# Variants of an antibody Fv against ACP synthase

The target was ACP synthase from Cyanobacteriota: MLHQQIKGLGLDIIPIHRIARIVDRYDGETLNLIFTAKEIERCQSAKDSHQYYAICFATKEAVSKALGTGLVDIDWNDIEAEITPQSLIIHLYNQASYQAKKRDIQNWSANWCNWNQHILVQVIAL

The starting Fv, with its heavy chain (HC) and light chain (LC) each numbered sequentially: VH: QVQLVQSGAEVKKPGSSVKVSCKASGYGFTDSYINWVRQAPGQGLEYLGIIMIELDVTNYNEKFKGRVTITADKSTSTAYMELSSLRSEDTAVYYCAREIVDKHAPEEVIFVWGQGTMVTVSS VL: DVVMTQSPLSLPVTLGQPASISCRSSQSLVSSSGKNSLYWFQQRPGQSPRRLIYQASNRYSGVPDRFSGSGSGTDFTLKISRVEAEDVGVYYCMQRLQVPRTFGQGTKLEIK

Modelled complex:
Amino acid sequence: MLHQQIKGLGLDIIPIHRIARIVDRYDGETLNLIFTAKEIERCQSAKDSHQYYAICFATKEAVSKALGTGLVDIDWNDIEAEITPQSLIIHLYNQASYQAKKRDIQNWSANWCNWNQHILVQVIAL
Amino acid sequence: QVQLVQSGAEVKKPGSSVKVSCKASGYGFTDSYINWVRQAPGQGLEYLGIIMIELDVTNYNEKFKGRVTITADKSTSTAYMELSSLRSEDTAVYYCAREIVDKHAPEEVIFVWGQGTMVTVSS
Amino acid sequence: DVVMTQSPLSLPVTLGQPASISCRSSQSLVSSSGKNSLYWFQQRPGQSPRRLIYQASNRYSGVPDRFSGSGSGTDFTLKISRVEAEDVGVYYCMQRLQVPRTFGQGTKLEIK
């Protein structure tokens, strides 16, 4: 069970205020360049929506690093973060899903924290 | 007055790359979205991709994925589009187009277009 | 991808007469905010495109009031109430609902 091999590690940190500036300025059609419709819906219904958007953004960056691809061949919305009270769940689609399968990645472990108005996200590909 | 000025016309051989520049003047560059669109001779408009400069977020039309790269240099207020592995069907006028969103009228997205850059691919 | 279909592709018009251009999308362009994400551009001969209409029916500043847009969902229309010589060019509709942005084929307006 705990014998799974680590196949990738990704870290990202972002100041919440950078995300807040984007989220407060742009409409949903524009935000959909970065965030899935589900991410937008969940983040906008949250009490701390700017923090939730920052977690989603940092998760996409961290996953792309763990895959070793960056966000060049993978669309931002091929990676979707689902934030629940207990966890940070990663959903992959299209090219991101293909790259994960190509690397024998079967699971993701993801965590986040808020430090000094910055969001840090860590993802482990298993 | 918002203006977009593109680099000059280029003639390229098949298999090479081209990098077209788009310089913005007189405004906050980092708050903008820059689209890239092309138009083959006698043809319609075809979308290549977009960059959101503040966060360095890009999105590409799948037709051009693997061949197109869009970047920006904040210090010079210039966006770039590079298309690699050129073919004769890539002969077109390449446009940059800026989307400007006013916080007081966010639904009124203003488009400003560059003058276009002719790229000719021939042996 | 959202497919945008314009008709007619060629539109010869007598000077001073009305013109009408249709644009149809393969799916609804109504956004979550209830607005139609449909835009019209004009490209005069030898020039880059310029903006005309945003969100299906709103004229940009500096666009003459003889231009009007209408429609909702999947069916949209650009009308010119009285065509002038300066209106010659190609007209494009574009959807901004999702990426990639997609354009209609263009409608070439000519004076008879």

Every structure and binding effect described here was computed rather than measured.

## CDR-H2 and CDR-L3

For round 1, HC Thr58→Ile + LC Arg96→Thr, the model expected binding to fall below that of the starting Fv, the initial parent sequence. HC position 58, in CDR-H2, only grazed target Trp76 with either side chain. In CDR-L3, LC Arg96 had formed a salt bridge with target Asp27 and a hydrogen bond to Thr30, whereas threonine merely brushed Glu29. Losing those polar contacts was the likelier cause, although the swaps were not separated.

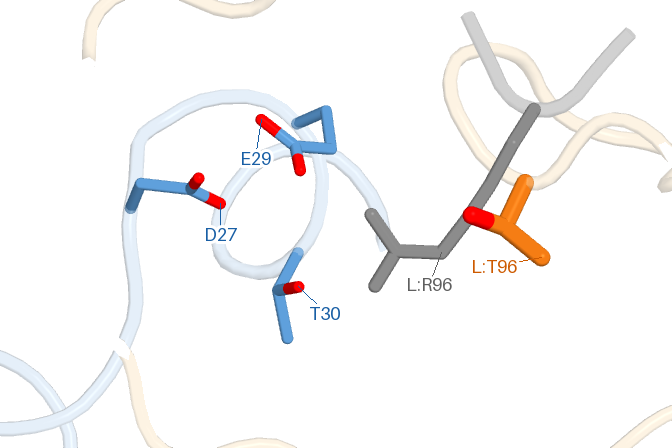
LC Arg96→Thr, with the old side chain in gray, the new one in orange and target Asp27, Glu29 and Thr30 in blue. Only one of the repeated predictions is pictured each time, with dashes for its possible hydrogen bonds; the text goes by what most predictions agree on, which may be fewer bonds.

In round 2, HC Leu55→Asp made the Fv far inferior to the parent sequence in predicted binding. This CDR-H2 leucine had rested against target Arg18, Ile19, Ile22 and Phe57, and the variant could not be placed reliably on the target. Burying a carboxylate in such a largely hydrophobic patch was probably too costly.

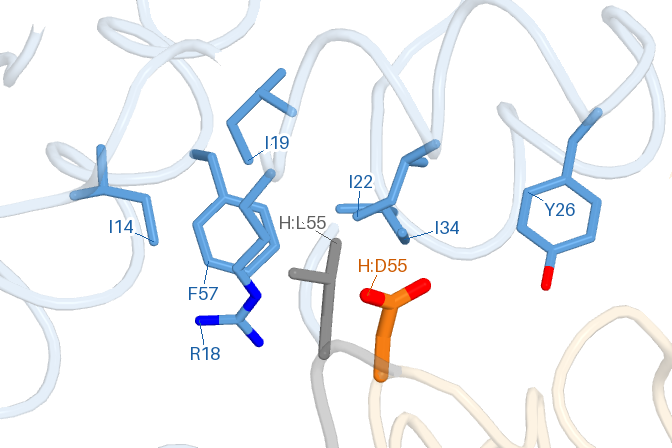
HC Leu55→Asp among target residues including Arg18, Ile19, Ile22 and Phe57.

When round 3 introduced HC Glu54→Trp + HC Leu55→Tyr, modelled binding declined sharply. HC Glu54 had made salt bridges with target Arg18 and Arg21, next to the leucine's hydrophobic contacts. No dependable binding mode emerged for the variant. Lost charge pairing, crowding by the aromatic rings, or both could have been responsible.

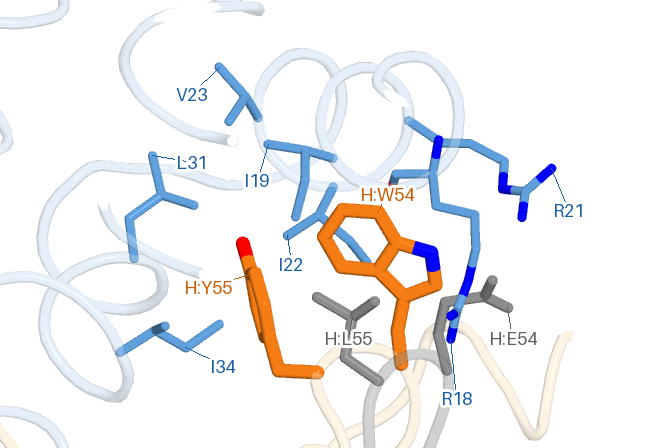
HC Glu54→Trp + HC Leu55→Tyr laid onto the parent's pose, near target Arg18, Ile19, Arg21 and Ile22.

Applied to the parent sequence in round 4, HC Met52→Leu favored predicted binding and was carried forward. The CDR-H2 methionine had touched target Ile22, Tyr26 and Ile34, while leucine kept only Tyr26. HC Leu55 also drew away from target Arg18, as did LC Ser31 from target Glu29. The contacts did not explain the gain, though a less flexible side chain may have cost less to hold in place.

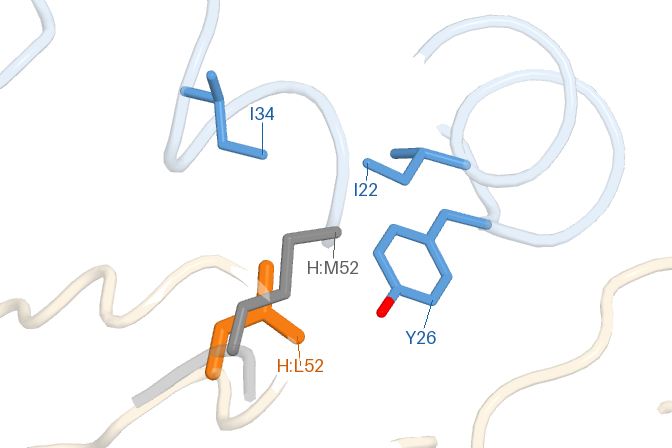
HC Met52→Leu beside target Ile22, Tyr26 and Ile34.

Edited by HC Val57→Gln in round 5, the Fv was predicted to bind less strongly than the new parent sequence. Valine, also in CDR-H2, had lain against target Ile34 and Trp76, and glutamine retained only Trp76. A longer, polar side chain seemed a poorer match for this nonpolar surface.

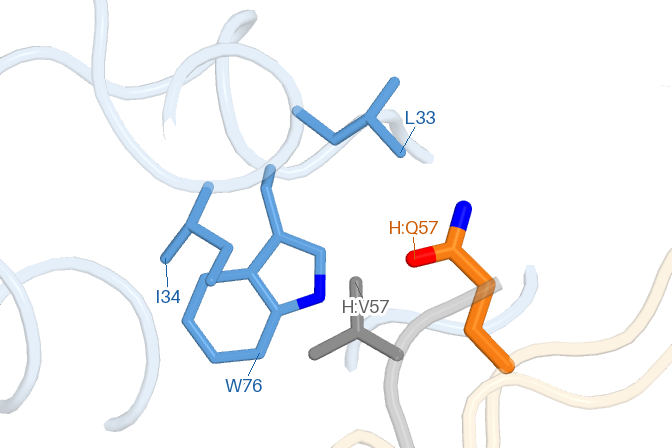
HC Val57→Gln beside target Leu33, Ile34 and Trp76.

For round 6, HC Val57→Ile + LC Leu97→Phe, the model expected binding to fall steeply. Isoleucine preserved valine's contacts with target Ile34 and Trp76. In CDR-L3, LC Leu97 had leaned on target Glu29, which phenylalanine scarcely reached. These modest differences did not account for so large a loss, and neither swap could be blamed individually.

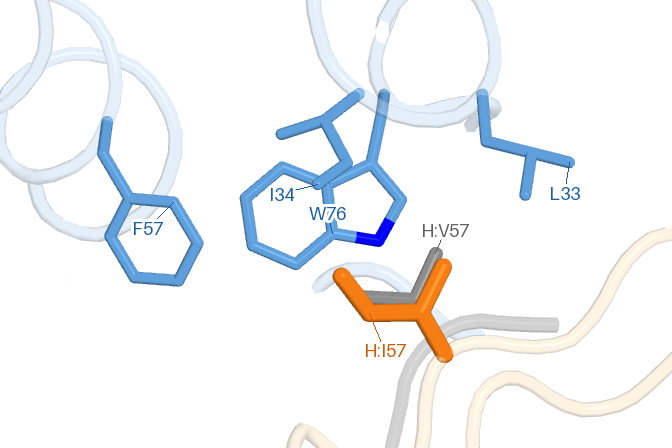
HC Val57→Ile with target Leu33, Ile34, Phe57 and Trp76.

## Around target Arg25, Asp27 and Glu29

In round 7, LC Ser31→Arg left the Fv inferior to the parent sequence in computed binding. The CDR-L1 serine had only skimmed target Glu29, while arginine formed a salt bridge with Asp27. Elsewhere, HC Leu55 gained contact with target Arg18 and Ile19, and HC Leu52 lost target Tyr26. The new salt bridge may have been worth little because Asp27 already had a partner in LC Arg96.

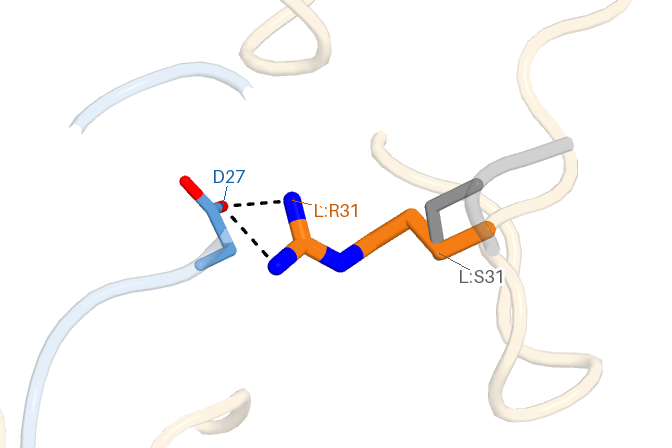
LC Ser31→Arg near target Asp27, with the old binder laid onto the new pose.

When HC Glu54→Ile + HC Asp102→Glu went into the parent sequence in round 8, predicted binding declined. HC Glu54 had been paired with target Arg21 and Arg25. Isoleucine traded those salt bridges for nonpolar contact with Arg21 and Ile22 and a backbone hydrogen bond to Arg18. In CDR-H3, HC Asp102 had rested on target Arg25, but glutamate found no steady partner, and neighboring HC Lys103 lost its backbone hydrogen bond and packing with Arg25. New contacts from HC Leu52, Leu55 and Val101 apparently did not compensate.

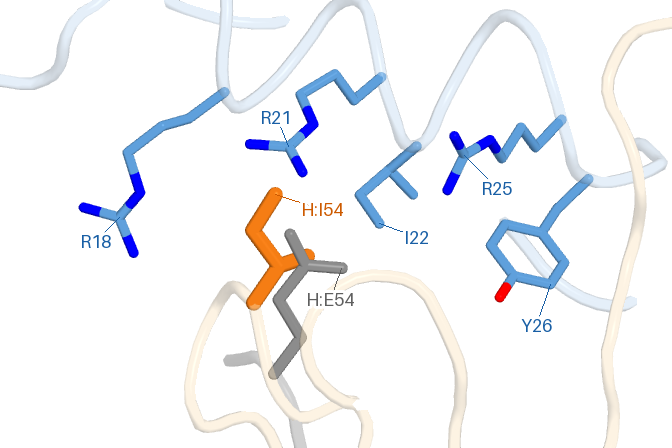
HC Glu54→Ile with target Arg18, Arg21, Ile22, Arg25 and Tyr26.

Applied in round 9, HC Asp31→Gln + LC Arg96→Lys disfavored binding in the model. In CDR-H1, glutamine settled against target Arg25, which aspartate had hardly touched. The lysine bridged to target Glu29 but lacked arginine's links to Asp27 and Thr30. Positive charge alone may not have replaced the hydrogen bonding of a guanidinium group, though the HC swap could also have contributed.

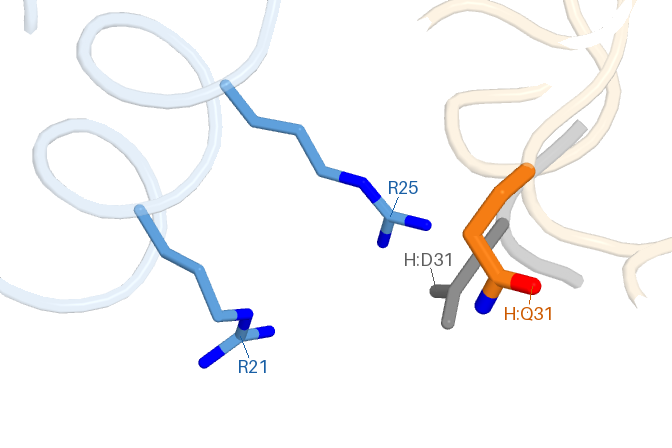
HC Asp31→Gln near target Arg21 and Arg25.

With HC Asp31→Tyr in round 10, the Fv was expected to bind less strongly. Like glutamine, tyrosine made fuller contact with target Arg25 than aspartate had. Both removed a negative charge near the target's arginines, suggesting that electrostatic attraction mattered more here than contact area.

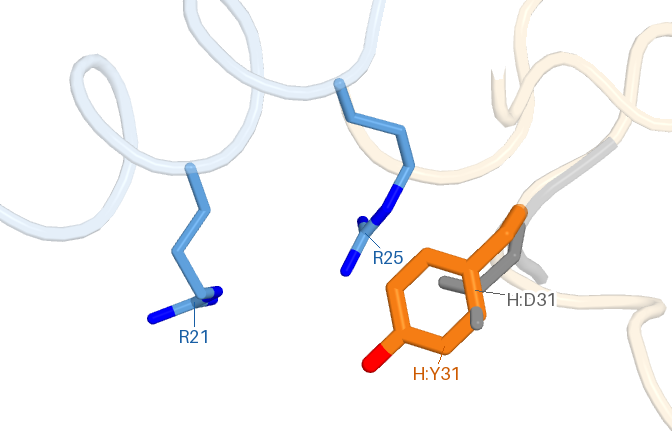
HC Asp31→Tyr near target Arg21 and Arg25.

## Around target Ile22 and Val23

For round 11, HC Leu55→Gln + HC Lys103→Trp, the model expected a large fall in binding. The leucine had covered target Ile22 and Phe57. The CDR-H3 lysine had hydrogen-bonded to the backbone of target Val23, paired its own backbone with that of Arg25, and lain along Arg25 and Asp27. The variant had no trustworthy placement, so the cost of each swap remained unknown.

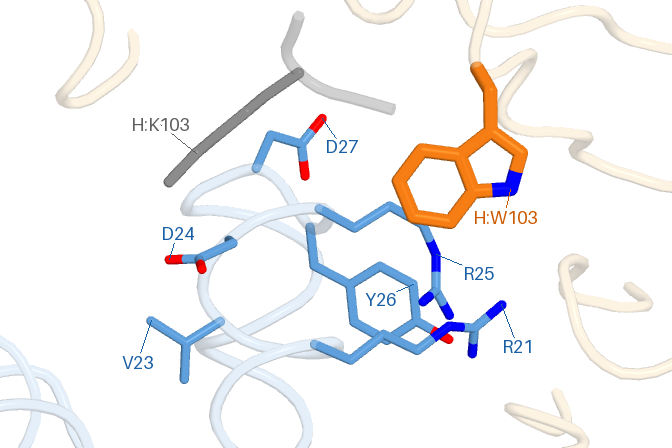
HC Lys103→Trp laid onto the parent's pose, near target Val23, Asp24, Arg25 and Asp27.

Round 12 repeated HC Leu55→Asp, now alongside HC Leu52, and the predicted binding was again far inferior to that of the parent sequence. This time aspartate sat against target Ile22 and Tyr26 and hydrogen-bonded to the tyrosine, but the Phe57 contact was gone. HC Leu52 picked up target Thr30 and Leu33. Presumably none of this repaid the loss of a buried leucine.

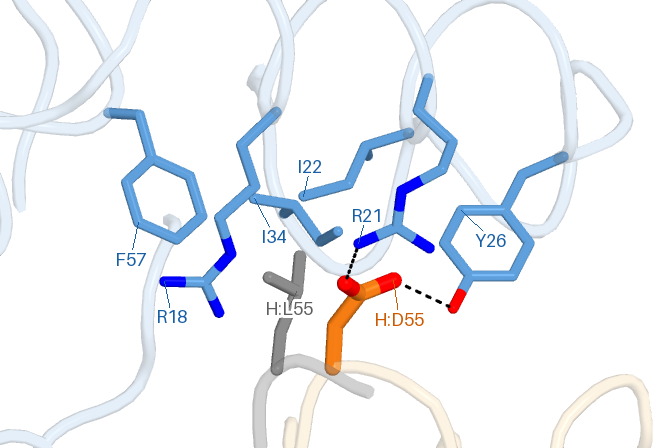
HC Leu55→Asp among target residues including Ile22, Tyr26 and Phe57.

When round 13 introduced HC Glu54→Ile + HC Leu55→Ile, computed binding declined severely. HC Ile54 behaved as in round 8, giving up the salt bridges to target Arg21 and Arg25, and HC Lys103 again let go of Arg25. HC Ile55 kept target Ile22 and Phe57 and added Ile34, so lost hydrophobic contact there was no explanation. The greater drop than in round 8 hinted that leucine's shape mattered, but no single swap tested this.

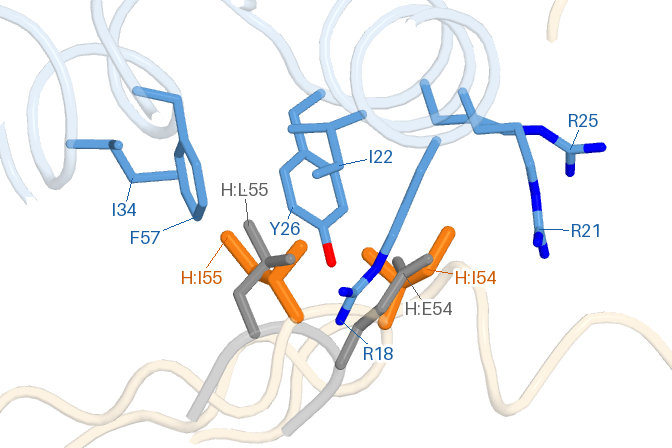
HC Glu54→Ile + HC Leu55→Ile near target Arg21, Ile22, Arg25, Ile34 and Phe57.

## Along the target from Tyr26 to Ile34

Applied to the parent sequence in round 14, LC Ser31→Ala + LC Val99→Ala favored modelled binding, and both swaps were kept. LC position 31 remained at the fringe of target Glu29. In CDR-L3, LC Val99 had pressed on target Leu33, which alanine only grazed. Meanwhile HC Leu52 reached target Leu33 and LC Ser37 settled against Glu29, while HC Val101 lost target Tyr26. Smaller side chains may have let the Fv seat differently, but neither swap could take the credit alone.

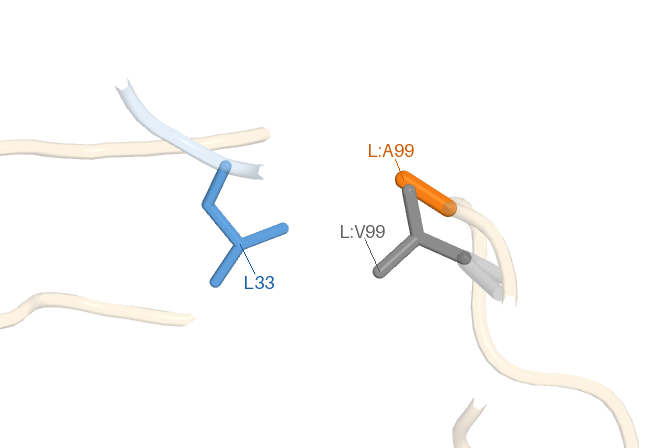
LC Val99→Ala beside target Leu33.

Edited by HC Val57→Thr + LC Arg96→Leu in round 15, the Fv was predicted to bind far less strongly than the updated parent sequence. The valine had nestled among target Ile34, Phe57 and Trp76, and the arginine had bridged to Asp27 and Glu29 while hydrogen-bonding to Thr30. The model could not position the variant with confidence. A hydroxyl in a hydrophobic patch and a hydrocarbon facing acidic residues were both plausible liabilities.

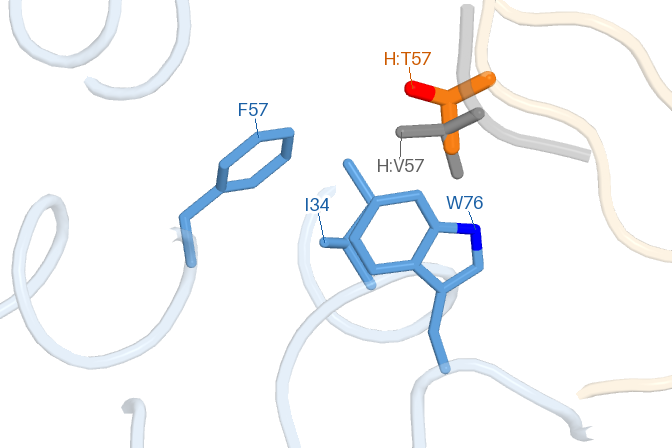
HC Val57→Thr beside target Ile34, Phe57 and Trp76.

For round 16, HC Tyr33→Asn, the model expected binding to rise, and the swap was retained. The CDR-H1 tyrosine had lain against target Tyr26 and Thr30, whereas asparagine hydrogen-bonded to Tyr26. HC Val101 regained target Tyr26, and HC Lys103 added Asp24. Removing the ring perhaps gave CDR-H3 room to close in.

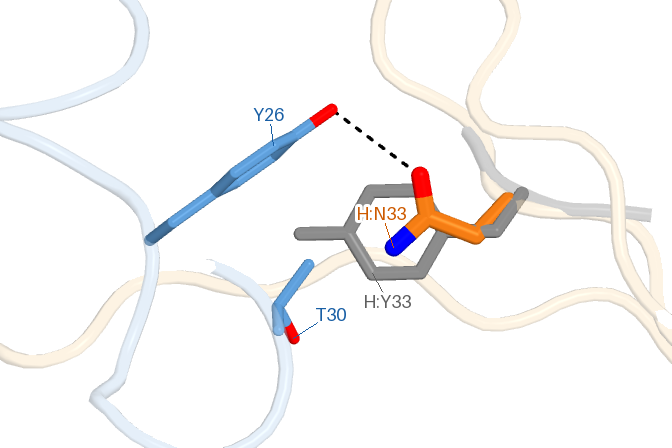
HC Tyr33→Asn beside target Tyr26 and Thr30.

## The interface as a whole

The best design carried HC Tyr33→Asn + HC Met52→Leu + LC Ser31→Ala + LC Val99→Ala. Its interface was modelled with confidence, and its predicted binding was far better than that of the starting Fv.

Its sequence was: VH: QVQLVQSGAEVKKPGSSVKVSCKASGYGFTDSNINWVRQAPGQGLEYLGIILIELDVTNYNEKFKGRVTITADKSTSTAYMELSSLRSEDTAVYYCAREIVDKHAPEEVIFVWGQGTMVTVSS VL: DVVMTQSPLSLPVTLGQPASISCRSSQSLVASSGKNSLYWFQQRPGQSPRRLIYQASNRYSGVPDRFSGSGSGTDFTLKISRVEAEDVGVYYCMQRLQAPRTFGQGTKLEIK

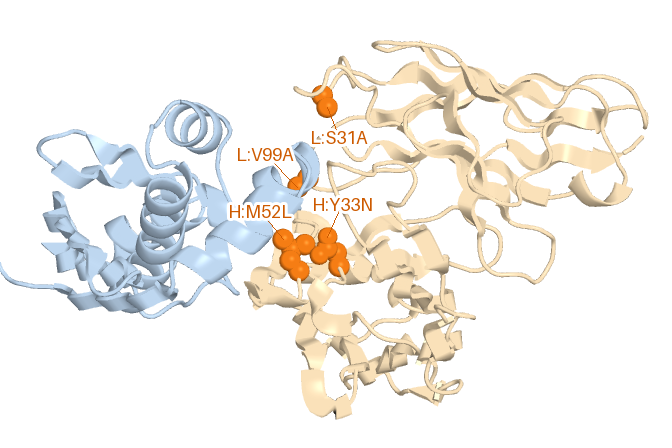
The whole final complex, with the target in pale blue, the binder in pale orange and the side chains that differ from the start as orange spheres.

The predictions favored compact aliphatic side chains in CDR-H2: HC Leu55 against target Ile19, Ile22 and Phe57, HC Val57 against target Ile34, Phe57 and Trp76, and HC Leu52 against target Thr30, Leu33 and Ile34. Around this core they favored complementary charges, with HC Asp31 and Glu54 facing target Arg21 and Arg25, and LC Arg96 facing target Asp27 and Glu29. HC Lys103 held the target's backbone at Val23 and Arg25. The case for HC Glu54, HC Lys103 and LC Arg96 rested on their contacts and on paired swaps only.

Smaller side chains were preferred at HC 33, where asparagine supplied a hydrogen bond, and at LC 31 and 99 taken together. The changes to avoid, by these predictions, were putting polar groups at HC 55 or 57, giving up the acids at HC 31 or 54 for extra packing, replacing LC Arg96, and adding another arginine at LC 31.